# Minibinder mutations against a pyridoxamine 5'-phosphate oxidase domain protein

The target was a pyridoxamine 5'-phosphate oxidase N-terminal domain-containing protein from the Terrabacteria group.

Target sequence: MELDEKYREFLHQHHAAAMITIARDGTPKAVRVGVALVDGRLWSSGTVGRVRTKRLRRDPRCTLFVFDQGYSFLTIESTVTVLDGPDAAHQNLELFRVMQHRPAGRLNWYGEELDEDAFLARMADEQRLIYEFAPTNAYGSF

Starting binder: MSLSQELHELRKQFRALLKKEPKAIQKKFKEEMENVEDMLGDFPALVTEAALRKAIAEYRKAVAELEKLQQ

Predicted starting complex, target first:
């Protein structure tokens, strides 16, 4: 589905989210993540080895609870495509430039400022991939 | 060495050491460190220093345990 413009505006301003996936036994599992719209596609970062990634390959259902520092929120129910191809490091670069509002220059990684080449190397070394969310329902209050 | 670089090196060291172990041992350590990674979250630009230091301490512990197994 196409997200309403007000929801897209919220996502441009707020990147903190709980990412909820479904374990084999049906238990919802939540992790704090960053999300952003990158050229209209809703993305978050993961790694090949995370249990969350294996969970999503088996059951792609995922709910995002995006929030600000107040009481505003946006819930997005979705399915996930895992983007783990040869462009994954560069896709992570694009994501983190949007999330950090830094279209060029250095990027923050766990408090370290990395130039573009160092950042790309770090993404490759961490075996980073992208979760791409396809919204199926959305609702919020802001 | 920054905390970010230290975490990076410890993650790499952990993965390299873990590969040498039987699958049952790999599963045990991966589950333990998955809890550490969940605590840390996956939003590197907003992680607290306290969470980062805790993750580093847990990785050091795991690396030390694996090195001891391989002596």
């Amino acid at each position: 589905m196409e997200l309403d413009e007000k929801y897209r505006e919220f996502l441009h301003q707020h990147h903190a989210a709980a990412m909820i996936t479904i374990a084999r036994d049906g238990t919802p599992k939540a992790v704090r993540v960053g999300v952003a719209l990158v050229d209209g596609r809703l993305w978050s970062s993961g790694t090949v080895g995370r249990v969350r990634t294996k969970r999503l390959r088996r059951d792609p259902r995922c709910t995002l609870f995006v929030f600000d520092q107040g009481y505003s929120f946006l819930t997005i129910e979705s399915t996930v495509t895992v983007l783990d191809g040869p462009d994954a490091a560069h896709q992570n670069l694009e994501l983190f430039r949007v999330m950090q509002h830094r279209p060029a220059g250095r990027l923050n990684w766990y408090g370290e400022e990395l130039d573009e080449d160092a950042f790309l190397a770090r993404m490759a070394d961490e075996q980073r991939l992208i979760y791409e969310f396809a919204p199926t329902n959305a609702y919020g209050s802001f | 060495m920054s905390l970010s670089q230290e975490l990076h090196e410890l993650r790499k060291q952990f993965r390299a050491l873990l590969k040498k172990e039987p699958k049952a041992i790999q599963k045990k350590f991966k589950e333990e460190m998955e809890n550490v990674e969940d605590m840390l979250g996956d939003f590197p630009a907003l992680v607290t220093e306290a969470a980062l230091r805790k993750a580093i301490a847990e990785y050091r512990k795991a690396v030390a345990e694996l090195e001891k197994l391989q002596q």

None of these binders was made or assayed, so all structures and binding effects are predictions.

## 1. P44->W + L52->V

The binder's loop residue P44 rested on target F96, W109 and Y110, and L52 in helix 3 also lay against Y110. The modelled interaction got much weaker than in the parent, the best design so far. W44 reached target Q100 but left Y110, which V52 only grazed. Poorer coverage of that ring may explain the loss, though neither mutation was tried alone.

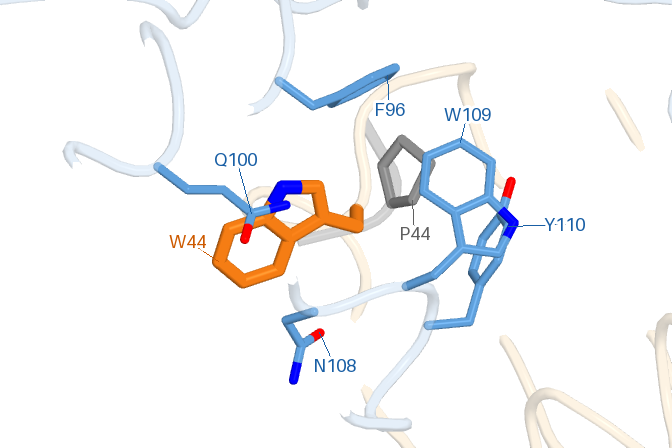
P44->W near target F96, W109 and Y110, with the old side chain gray, the new one orange and target residues blue. These views use one predicted model apiece and draw its polar contacts as dashes; only those that persist from model to model count as bonds in the text.

## 2. E34->F

In helix 2, binder E34 lay against target R50 and V51, forming a salt bridge with the arginine and a hydrogen bond to the valine's backbone. The calculation strongly disfavored the mutation. No reliable binding pose emerged, plausibly because phenylalanine can make neither polar interaction.

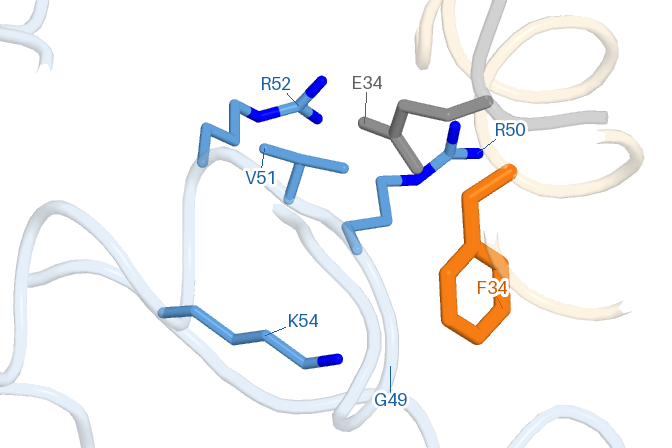
E34->F beside target R50, V51 and R52.

## 3. R11->K + F43->D

Binder R11, in helix 1, packed against and hydrogen-bonded to target Y110, and paired with E126 close to the like-charged R128. Loop residue F43 touched target H15, A16, V33 and G34. This design was superior by the score and became the parent.

K11 kept only the charge interactions, while D43 lay against target M99. Binder E34 gained a hydrogen bond to the target's R52 backbone, and binder A45 reached N108. The loop may have settled better without the bulky ring, but the mutations' effects were not separated here.

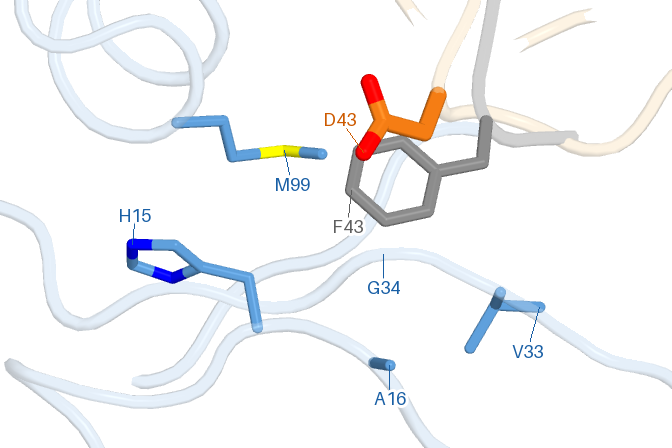
F43->D among target H15, A16, V33, G34 and M99.

## 4. D38->N

Binder D38, in helix 2, touched target V31 and formed a salt bridge with R50. The amide version was less likely to bind, by the model. N38 still touched V31 but offered R50 only a hydrogen bond. Since the two side chains are similar in shape, the missing charge probably mattered.

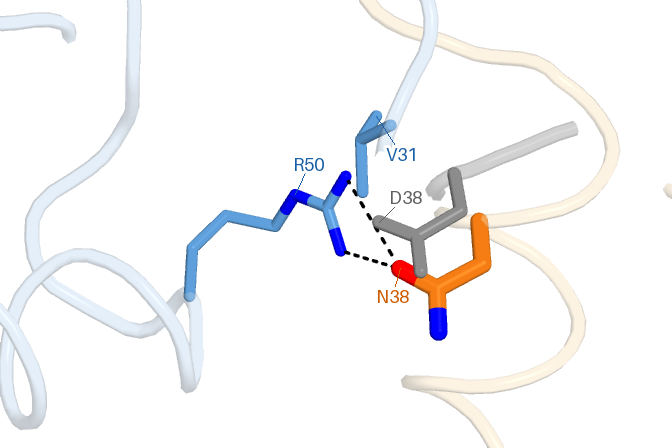
D38->N next to target V31 and R50.

## 5. R15->K

From helix 1, binder R15 donated a hydrogen bond to the backbone of target D125. Lysine weakened the modelled interaction. It scarcely reached target D125 and E126, and binder K11 lost its salt bridge. Arginine's longer reach and broader hydrogen-bonding group seemed to matter beyond its charge.

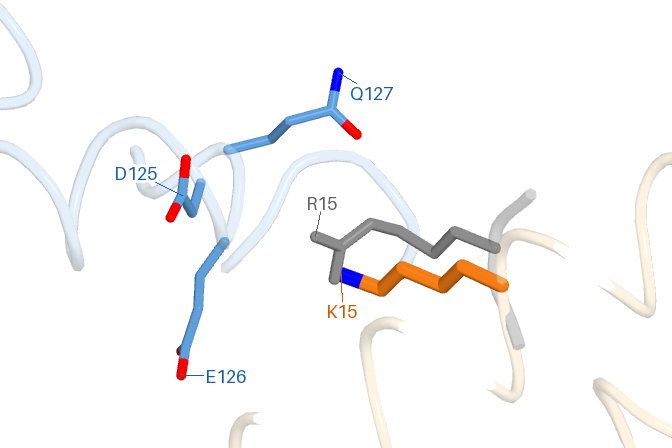
R15->K near target D125, E126 and Q127.

## 6. E34->Q + P44->G

Binder E34 engaged target R50 and the V51 and R52 backbone, while P44 packed on F96, W109 and Y110 and shared a backbone hydrogen bond with Y110. The pair was far inferior by the score.

Q34 retained only its packing on V51, and G44 only the backbone bond. New salt bridges from binder E37 and D38 to target R50 and R52 did not compensate. Either the lost charge or the lost proline ring could have been responsible.

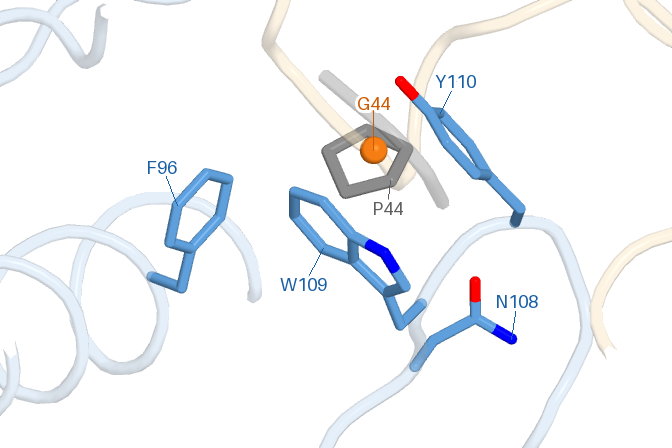
P44->G beside target F96, N108, W109 and Y110.

## 7. L40->M + L52->K

Binder L40, in helix 2, only brushed target Y110, whereas L52 packed against it. The calculation disfavored this combination. M40 remained marginal, and K52 kept the packing while adding a hydrogen bond to the Y110 backbone. However, binder L7 lost Y110, K11 lost E126 and D43 lost M99, perhaps outweighing the new bond.

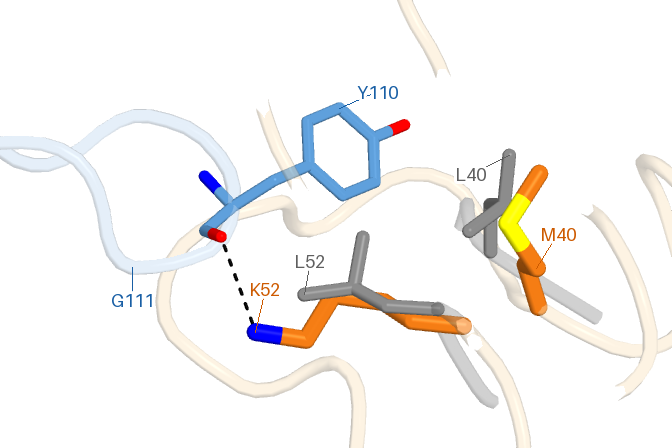
L40->M + L52->K near target Y110 and G111.

## 8. L7->G + K30->F

Binder L7, in helix 1, sat against target Y110, and K30 in helix 2 skimmed G49 and V51. By the model, this design was much less likely to bind. Neither new residue held a lasting contact with the target. Glycine removed a hydrophobic partner of Y110 and may have loosened the helix, though F30 could also have contributed.

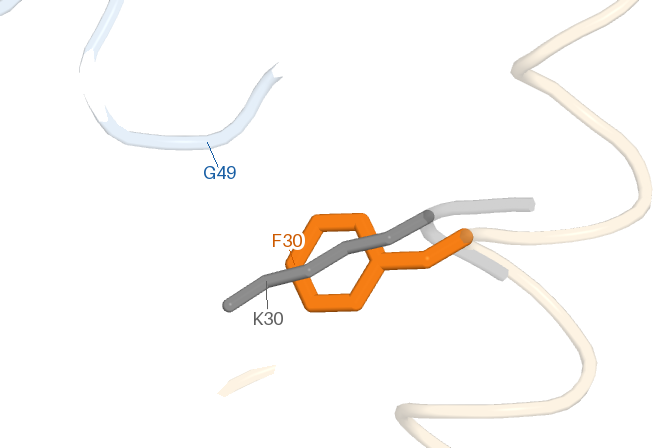
K30->F near target G49.

## 9. S4->Y

Early in helix 1, binder S4 hydrogen-bonded to target E112, R122 and the W109 backbone, and packed against Y110 and E112. With tyrosine, the modelled interaction became far weaker.

Y4 touched target W109 and Y110 and hydrogen-bonded to E126, but the binder shifted. Its L7 came off target Y110, and its H8 off R122 and D125. The ring was probably too large for the serine's niche.

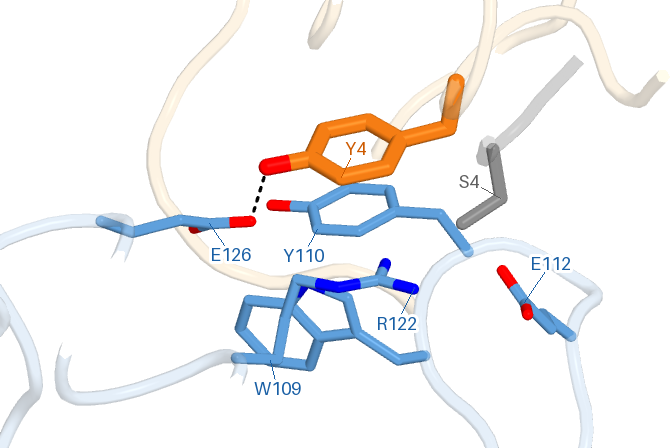
S4->Y among target W109, Y110, E112, R122 and E126.

## 10. L52->I

Binder L52 lay on target Y110. Isoleucine left the score essentially unchanged, and the parent was kept. I52 made the same contact, as might be expected of an equally large hydrophobic residue. The salt bridge from binder K11 to target E126 disappeared at no evident cost.

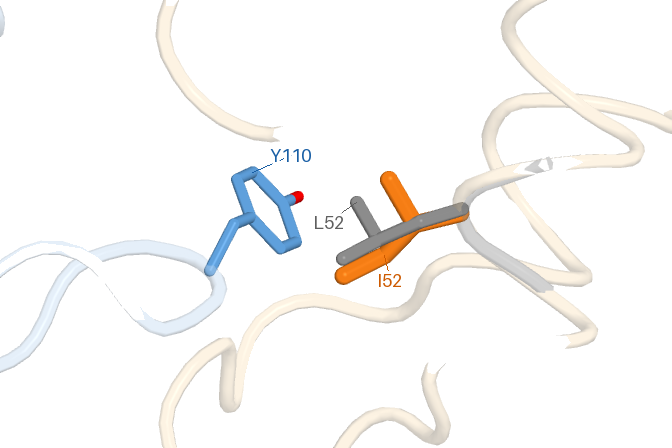
L52->I against target Y110.

## 11. D42->P

In the parent's loop, D42 touched target S45. Proline was heavily disfavored by the calculation. P42 packed against target R32 and V33, but binder L7 lost Y110 and binder E34 lost its bond to the R52 backbone. Proline restricts the backbone and may have forced an unsuitable loop shape.

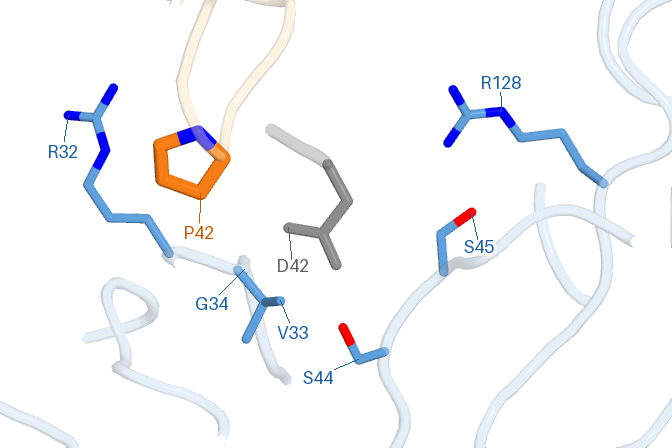
D42->P near target R32, V33, G34 and S45.

## 12. Q5->V + H8->V

In helix 1, binder Q5 touched and hydrogen-bonded to target E112, while H8 rested on R122 and D125. The resulting design was much less likely to bind, by the model. It could not be placed on the target with confidence. Short, nonpolar valines probably suited this charged surface poorly, although their separate effects remained unknown.

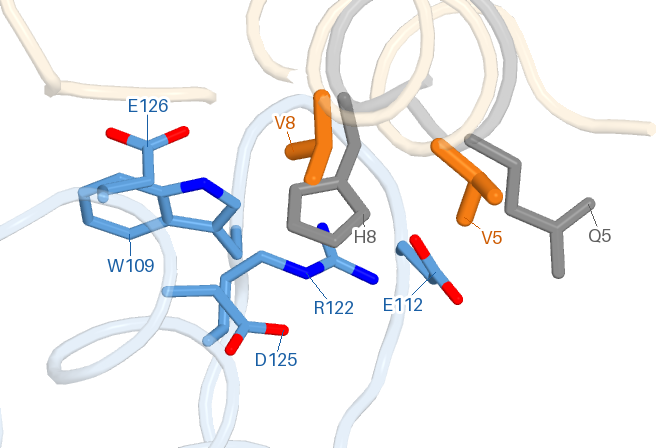
Q5->V + H8->V overlaid on the parent's pose, near target E112, R122 and D125.

## 13. D42->G

Binder D42, in the loop, lay against target S45. Glycine strengthened the modelled interaction, and this design became the parent. G42 only grazed target R32, V33, G34 and M99, so new contacts did not explain the gain. Given the proline result, a small, flexible residue may have let the loop settle with less strain.

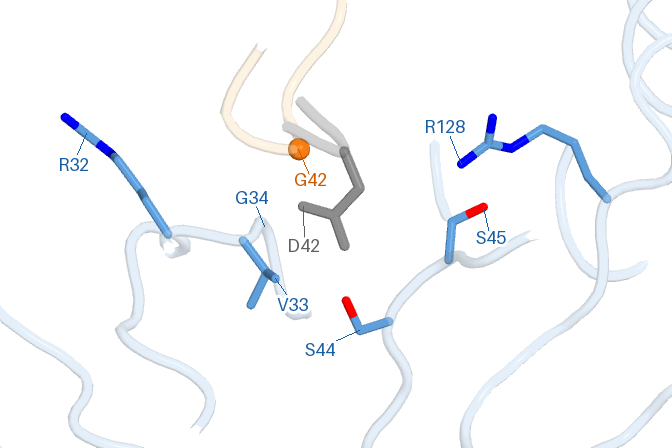
D42->G near target R32, V33, G34 and S45.

## 14. S4->M

Binder S4 still made its hydrogen bonds to target W109, E112 and R122. Methionine proved far inferior by the score. The model found no dependable pose. As with tyrosine, a larger side chain probably could neither fit here nor reproduce the serine's bonds.

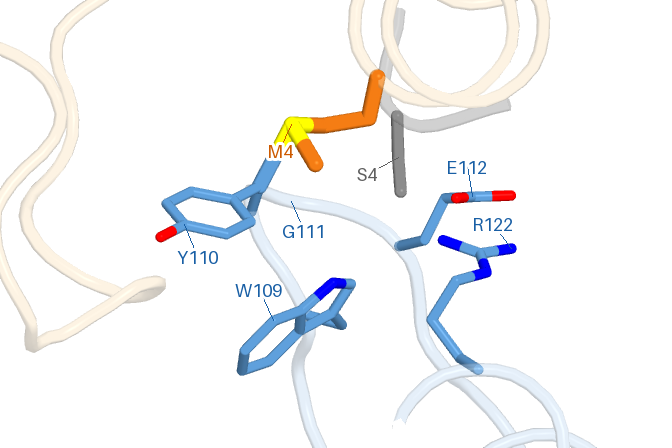
S4->M among target W109, Y110, E112 and R122.

## 15. K11->R

Binder K11 formed a salt bridge with target E126. Restoring arginine made the design about as likely to bind, by the model, and lysine was retained. R11 kept the bridge and regained its packing and hydrogen bond with target Y110, perhaps offset by repulsion from R128. This suggested that the gain in design 3 came mainly from F43->D, although position 42 had since changed.

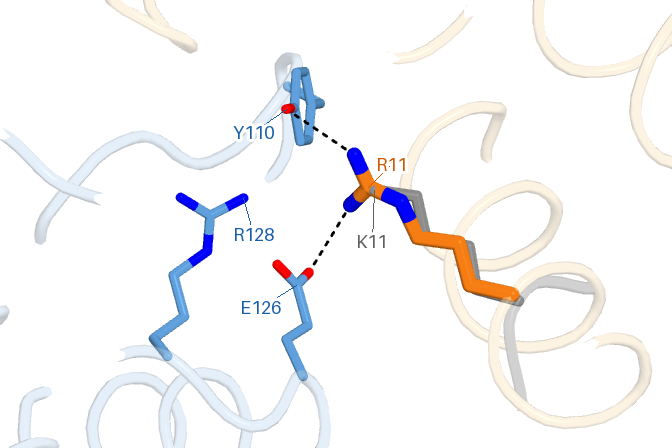
K11->R near target Y110, E126 and R128.

## 16. D38->M + G42->H

Binder D38 touched target V31 and paired with R50, while G42 made only glancing contacts. The modelled interaction weakened sharply.

M38 packed against target V31 and R32. H42 touched target H15, A16, V33 and G34, with a backbone hydrogen bond to G34. Yet target R50 lost its salt bridges to binder positions 34 and 38, and the added packing apparently could not replace them. The blame could not be divided between the mutations.

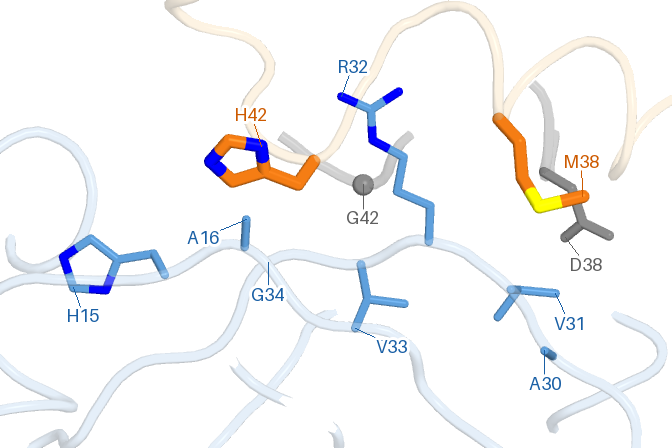
D38->M + G42->H near target H15, A16 and V31 through G34.

## What the predictions favored

Design 13 was the best overall, carrying R11->K + D42->G + F43->D. It was far superior to the start by the score, with a confidently predicted interface.

Final binder: MSLSQELHELKKQFRALLKKEPKAIQKKFKEEMENVEDMLGGDPALVTEAALRKAIAEYRKAVAELEKLQQ

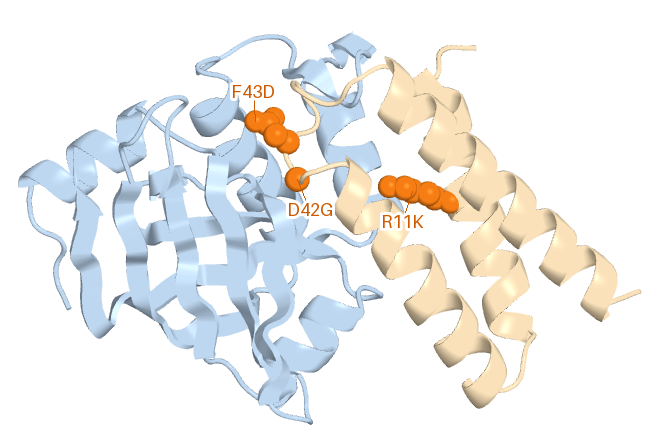
The final complex, with the target pale blue, the binder pale orange and the mutated side chains as orange spheres.

The predictions favored surrounding target Y110 with compact hydrophobic side chains: binder L7, P44, V47 and leucine or isoleucine at 52. They also favored acids at binder positions 34 and 38, facing target R50.

In binder helix 1, the preference was for a small serine at 4, arginine at 15 and either lysine or arginine at 11, with polar Q5 and H8 retained against the target's charged surface. In the loop, glycine at 42 was favored, and probably aspartate at 43.

The changes to avoid, by the model, were bulk at binder position 4, proline at 42, loss of either acid at 34 or 38, and probably replacement of L7 or P44. Added packing did not rescue designs that gave up these features.